Tuning an antibody Fv against a response regulator receiver protein

Our target was a response regulator receiver protein from Sediminispirochaeta, possibly a single domain of it: MQTFILVEPNELFRLGLTLLFRSVGCEVFPVSSGGAAVALMYSREFYDGILMNSNLRTGVNAADAVSMIRSFSQVPILLFDATFHVRPYDSFCCESMPF

Our starting binder was an antibody Fv: VH: QVQLQQSGAELVKPGASVKLSCKASGYTFTRSYMYWVKQRPGQGLEWIGEIYPGNDGTNFNEKFKSKATLTVDKSSSTAYMQLSSLTSEDSAVYYCTRGPFFSYWGQGTLVTVSA VL: DIQMTQSPASLSVSVGETVTITCRASENIGDAVAWYQQKQGKSPQLLVYAADNLYDGVPSRFSGSGSGTQYSLKINSLQSEDFGSYYCQHDDRYGSTFGGGTKLEIK

Predicted starting complex, target first:
């Protein structure tokens, strides 16, 4: 079972994506902010990846959240926008990213 | 679905040791920390410590370092906590729980230390 | 070691009232806060994680807020099934600490 953090500010979109990924057998930890994603990464758990909306309008923006996470982790991060335009962020430490 | 099934209640004498089990299912056992939490009757929750089954790494609340020993059996996806030199202060319900933020809890194991 | 000071220790309230429970951390904990409900005789259940994210299936009358060292759990329009104990918790890569708990009793 693969495990992801989902960072999506929009409540309905967050729920929809969560249900979608769970329906294909993934474990998903949805959060509404970049700060919450960083808090999850600090909790000593391991994740297969982070799915992050590139447009985090409140609190820590996506670039800052990625920078904070990269200070201690090489977890794969996938940035997306409302049109599902997906952009892999910089370096992937995992050759078998499933998303 | 994630399930944590704990061993049954224990009635033990002071000075003895007891080994509690927590069988995990529904997730990759070696990729998530297992946490142990104590709750005395009518009291709050106390974090005892944690073990990462992937490498047997442990971290303890200083209060419990000499009281609790955490181990895992990866082949059976089972975590263990041994409590040593039991006293009446060790009479409590003990939970295993999985992170992050303890979203899944075992049903608890009651340990009663009585002469 | 981070200490979590939870208040109040107990409350006696009526159905329909709004309740706020607070936790103060001994230092800035970066929203690494969770809230749990424990009904008598049951295991704790996660309500809120990462300060303000509502866990799956938790009623929307529950909400978390706060930042830095001050965090709160709010229950709007208290229901009879909400009585029990509530705990805040900080968890990070160095360890975990629970607040002292709040016993919520229905008048």
């Amino acid at each position: 079972m693969q495990t992801f953090i989902l960072v999506e500010p929009n409540e309905l979109f967050r729920l929809g994506l969560t249900l979608l990924f769970r329906s294909v057998g993934c474990e998903v930890f949805p959060v509404s902010s970049g700060g919450a994603a960083v808090a999850l990464m600090y909790s000593r758990e391991f994740y297969d990846g982070i799915l992050m909306n590139s447009n985090l309008r409140t609190g820590v923006n996506a670039a800052d959240a990625v920078s904070m996470i990269r200070s201690f982790s090489q977890v794969p991060i996938l940035l997306f926008d409302a049109t599902f335009h997906v952009r892999p962020y910089d370096s992937f430490c995992c050759e078998s990213m499933p998303f | 679905q994630v399930q944590l099934q704990q061993s049954g209640a224990e009635l033990v004498k002071p000075g003895a040791s007891v080994k509690l089990s927590c069988k995990a299912s529904g997730y990759t056992f070696t990729r998530s920390y297992m946490y142990w939490v104590k709750q005395r009757p009518g009291q709050g929750l106390e974090w005892i410590g944690e073990i990462y089954p992937g490498n047997d790494g442990t971290n303890f609340n200083e209060k419990f370092k000499s009281k609790a020993t955490l181990t895992v059996d990866k082949s059976s996806s089972t975590a263990y906590m041994q409590l040593s030199s039991l006293t009446s202060e060790d009479s409590a319900v003990y939970y295993c729980t999985r992170g992050p933020f303890f979203s899944y809890w075992g049903q608890g194991t009651l340990v009663t230390v009585s002469a | 070691d981070i200490q979590m000071t939870q208040s109040p220790a107990s409350l006696s309230v009526s159905v329909g009232e709004t309740v706020t429970i607070t936790c103060r951390a001994s230092e800035n904990i970066g929203d690494a806060v969770a809230w749990y409900q424990q009904k008598q005789g049951k295991s704790p259940q996660l309500l809120v994680y990462a300060a303000d994210n509502l866990y799956d299936g938790v009623p929307s009358r529950f909400s978390g807020s706060g930042s830095g060292t001050q965090y709160s759990l709010k229950i709007n329009s208290l229901q009879s099934e909400d009585f029990g104990s509530y705990y805040c918790q900080h968890d990070d890569r160095y360890g975990s600490t629970f607040g002292g708990g709040t016993k919520l009793e229905i008048k």

Every outcome you will hear is a prediction drawn from a computed structure of the complex, and nothing was measured. Residues are numbered sequentially along each chain, without an antibody numbering scheme, and binder residues are marked VH or VL.

The site on the target took in a strand around E27 to V31, a helix bearing A36, L40 and Y42, and a loop from S43 to D48. In the starting model, VH met the charged residues of that loop and laid its CDR-H3 against target F29 and L40, while VL lay along the strand and helix. Each round changed the best design so far, the incumbent, and was judged against it.

Round one changed G to V at VH position 99, in CDR-H3. Relative to the incumbent, the prediction was that it probably bound far worse. The glycine had only grazed target E45, and with valine the complex could not be modeled with confidence. A branched side chain may simply have had no room there.

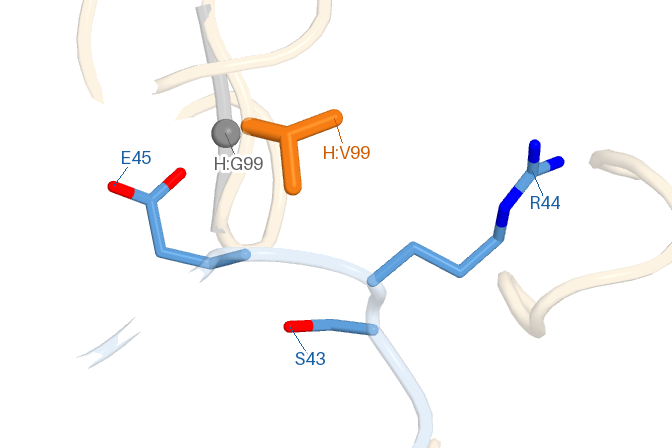
G to V at VH position 99 with target S43, R44 and E45, the old side chain in gray, the new in orange and target residues in blue. These views use one predicted model apiece and draw its polar contacts as dashes; the discussion ignores those that don't recur across predictions.

Round two tried G to H at the same position, and this variant was expected to lose affinity. Again the light touch on target E45 gave way to an uncertain binding arrangement. Histidine could in principle hydrogen bond to a glutamate, but its bulk presumably mattered more. The glycine stayed.

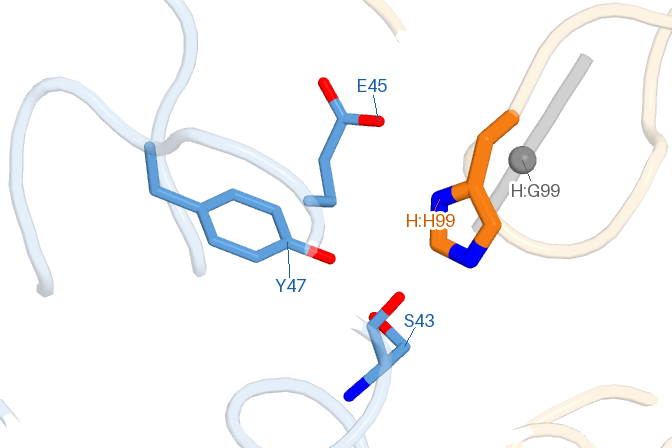
G to H at VH position 99, with target S43, E45 and Y47.

In round three, D to E at VL position 52, in CDR-L2, was computed to be neutral for binding. The aspartate had brushed target S32, and the glutamate brushed target S32 and S33. The same charge on a longer arm found no real partner, and the incumbent stood.

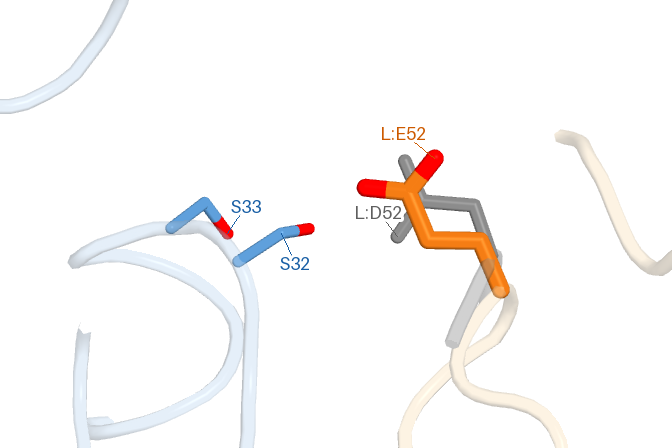
D to E at VL position 52, with target S32 and S33.

For round four, consider R to L at VH position 31, in CDR-H1. Predicted affinity was lowered. The arginine had formed a salt bridge with target D48, and the leucine variant had no reliable placement on the target. Leucine cannot pair with a carboxylate, which plausibly explains the loss, and the arginine was retained.

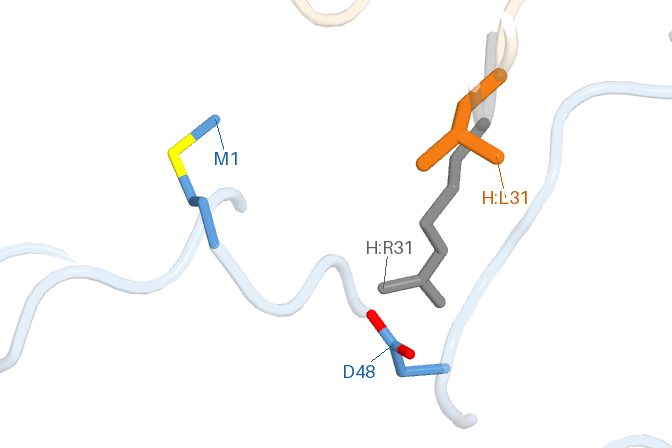
R to L at VH position 31, with target M1 and D48.

When the binder acquired S to R at VH position 32 in round five, the modeled complex was more stable. The serine had hydrogen bonded to target E45. The arginine formed salt bridges with target E27 and E45, hydrogen bonded to the backbone of target F46, and both packed against and hydrogen bonded to target T3. Its length and positive charge apparently let it span the acidic groups of strand and loop. This design became the incumbent.

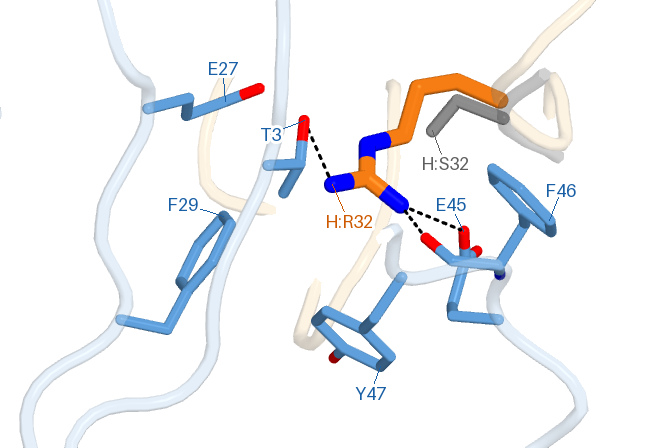
S to R at VH position 32, with target T3, E27, F29, E45, F46 and Y47.

Round six changed G to S at VH position 99, which by prediction probably bound far worse than the new incumbent. In place of glycine's faint contact with target E45, there was no trustworthy complex to inspect. Since even a small side chain was costly, the loop may need either very close clearance or a backbone shape that glycine adopts most easily.

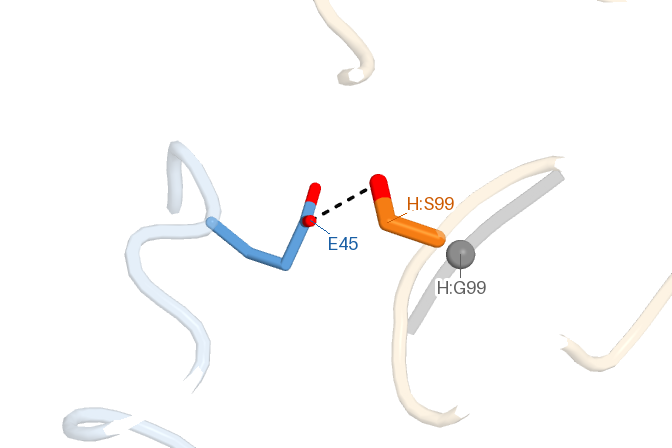
G to S at VH position 99, with target E45.

Round seven combined G to D at VH position 99 with Y to T at VL position 49, in the framework. This variant was expected to lose a great deal of affinity. Beforehand, the glycine had skimmed target E45, and the tyrosine had rested against target P30 and hydrogen bonded to its backbone. Afterward, the binder could not be confidently positioned. Aspartate might repel that glutamate and threonine might fall short of the strand, but this round could not divide the blame.

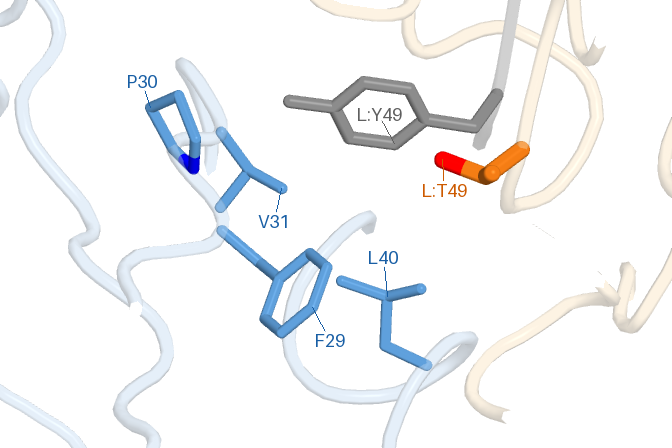
Y to T at VL position 49, with target F29, P30, V31 and L40.

In round eight, Y to H at VH position 33, in CDR-H1, was computed to help binding. The tyrosine had lain against target R44 and E45. The histidine hydrogen bonded to target E45 and packed against both it and target F46, and VH Y52 also gained packing on that phenylalanine. A smaller polar ring seemed to suit the loop in this setting, and the substitution was carried forward.

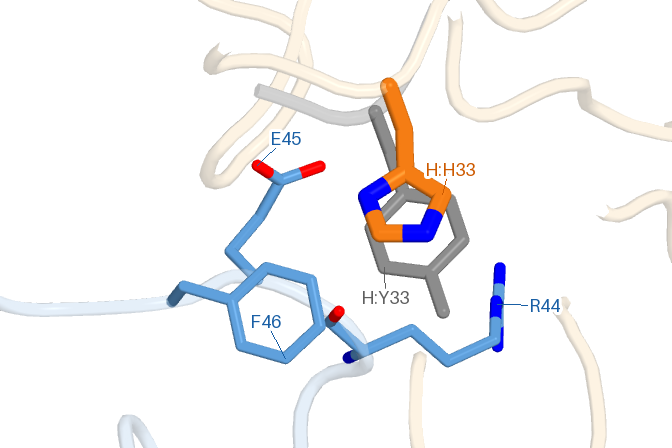
Y to H at VH position 33, with target R44, E45 and F46.

For round nine, take Y to F at VL position 94, in CDR-L3. Predicted affinity was neither raised nor lowered. Either ring made only glancing contact with target R44, so the hydroxyl appeared to contribute little. The incumbent was unchanged.

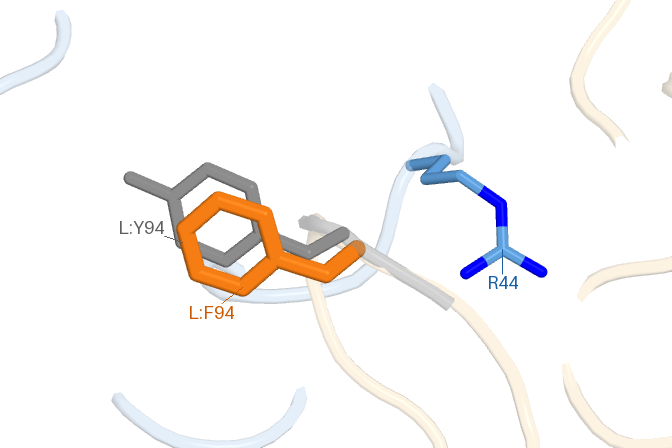
Y to F at VL position 94, with target R44.

Once round ten introduced R to H at VL position 93 together with G to Y at VL position 95, the modeled complex was less stable. Both positions kept their backbone hydrogen bonds, to target Y42 and R44 respectively. The histidine still packed against target Y42 but lacked the arginine's contact with target F72. That lost reach could have been the cost, as could the bulky tyrosine, and neither substitution was kept.

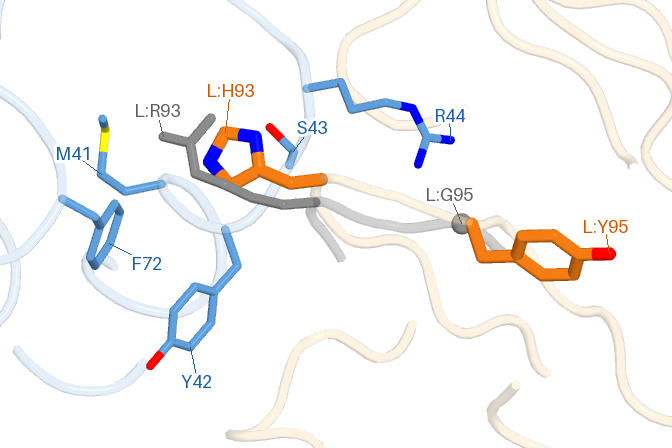
R to H at VL position 93 and G to Y at VL position 95, with target M41, Y42, S43, R44 and F72.

Round eleven changed G to T at VL position 95 alone, and the prediction was that it probably bound about as well as the incumbent. The hydrogen bond to target R44 persisted, as one might expect of a bond made by the binder's backbone. With nothing gained, the glycine remained.

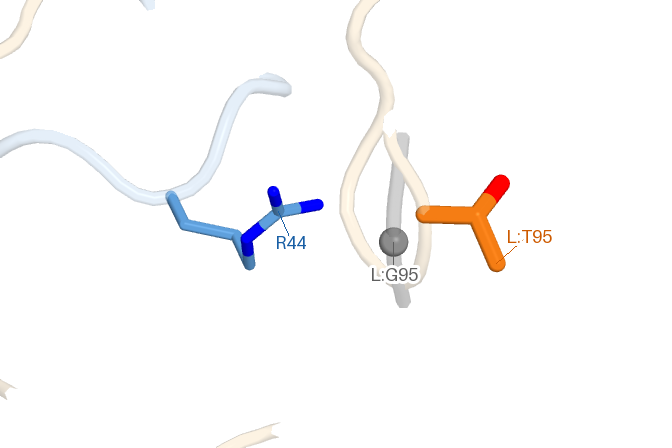
G to T at VL position 95, with target R44.

The round twelve variant, Y to R at VL position 49, was expected to lose affinity. The tyrosine's hydrogen bond to the backbone of target P30 disappeared, and the arginine merely skirted target F29, P30 and L40. Although VH F101 gained packing on target A39, packing was lost between VH R32 and target T3, VH H33 and target F46, and VH P100 and target Y47. The tyrosine may therefore help seat the whole Fv, and it stayed.

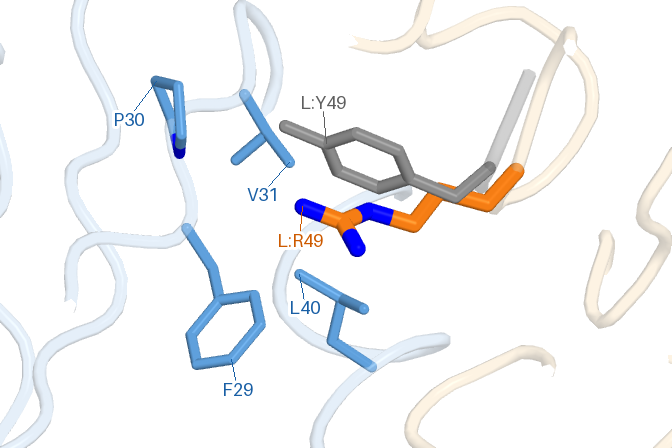
Y to R at VL position 49, with target F29, P30, V31 and L40.

Round thirteen paired H to Y at VH position 33 with D to Q at VL position 91, in CDR-L3. For this binder, the pair was computed to help binding, and it became the incumbent. The restored tyrosine packed against target R44 and E45, giving up the histidine's hydrogen bond and its contact with target F46. The glutamine traded the aspartate's salt bridge with target R44 for packing on target S43.

The neighbors shifted too. VL A32 settled against target Y42 as VL R93 lost its packing there, and VL Y49 regained packing on target P30. A backbone hydrogen bond to target R44 passed from VL D92 to VL R93, and VH E50 stopped packing against that target arginine. This design differed from the round five incumbent only by the glutamine, so we can credit it with the gain over that design, perhaps because it let VL sit better along the helix. It was never tried alongside VH H33.

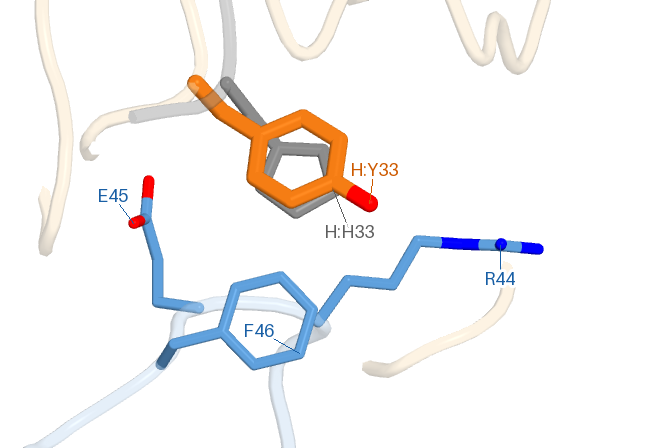
H to Y at VH position 33, with target R44, E45 and F46.

For round fourteen, consider G to T at VL position 95 again. Predicted affinity was lowered, and the glycine was kept. Neither residue held a lasting contact with the target, though VL N53 lost its hydrogen bond to the backbone of target S32. The local contacts did not explain why a previously neutral substitution now hurt.

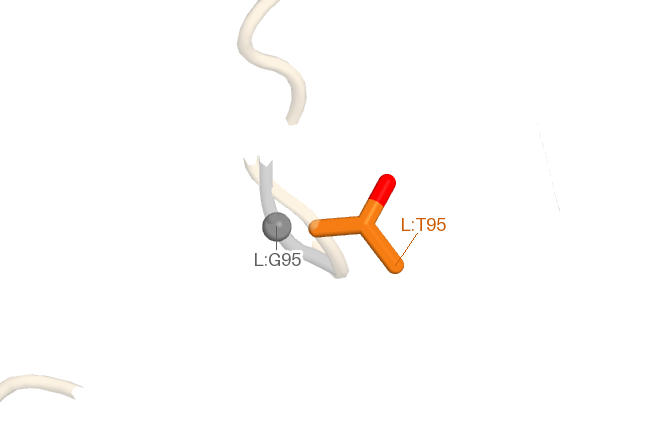
G to T at VL position 95, with no target residue near enough to draw.

With Y to F at VL position 94 in round fifteen, the modeled complex was about as stable as before. Neither ring engaged the target consistently, which again suggested a dispensable hydroxyl, and the incumbent held.

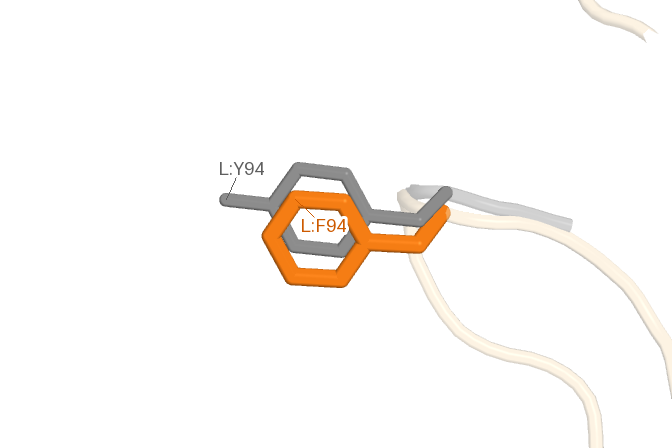
Y to F at VL position 94, with no target residue near enough to draw.

The best design overall came from round thirteen, carrying S to R at VH position 32 and D to Q at VL position 91. It was predicted to bind far better than the start, with moderate confidence in the modeled interface.

Its sequence was: VH: QVQLQQSGAELVKPGASVKLSCKASGYTFTRRYMYWVKQRPGQGLEWIGEIYPGNDGTNFNEKFKSKATLTVDKSSSTAYMQLSSLTSEDSAVYYCTRGPFFSYWGQGTLVTVSA VL: DIQMTQSPASLSVSVGETVTITCRASENIGDAVAWYQQKQGKSPQLLVYAADNLYDGVPSRFSGSGSGTQYSLKINSLQSEDFGSYYCQHQDRYGSTFGGGTKLEIK

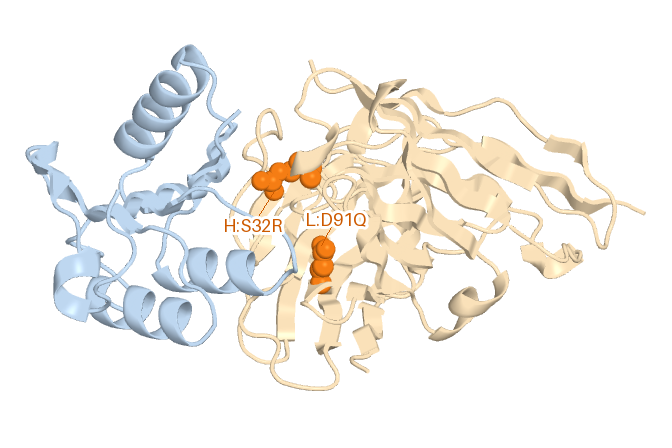
The whole final complex, with the target in pale blue, the binder in pale orange and side chains that differ from the start as orange spheres.

So what did this target want? The predictions favored complementary charges: arginines at VH positions 31, 32 and 98 facing target D48, E45 and E27, and the acidic VH E50 and VL D56 facing target R44 and R22. The best model packed the nonpolar VH P100 and F101 across target F29, L40 and Y47, while VL Y49, N53 and R93 hydrogen bonded to the target's backbone. At VL position 91, neutral glutamine was favored when VH position 33 was tyrosine, even at the price of a salt bridge. With the VL aspartate in place, histidine was the better ring at that VH position.

Above all, the predictions favored keeping glycine at VH position 99. They also argued against leucine at VH position 31, against replacing the tyrosine at VL position 49 and, in the best design, against threonine at VL position 95. Conservative substitutions on the fringe, at VL positions 52 and 94, offered no predicted gain.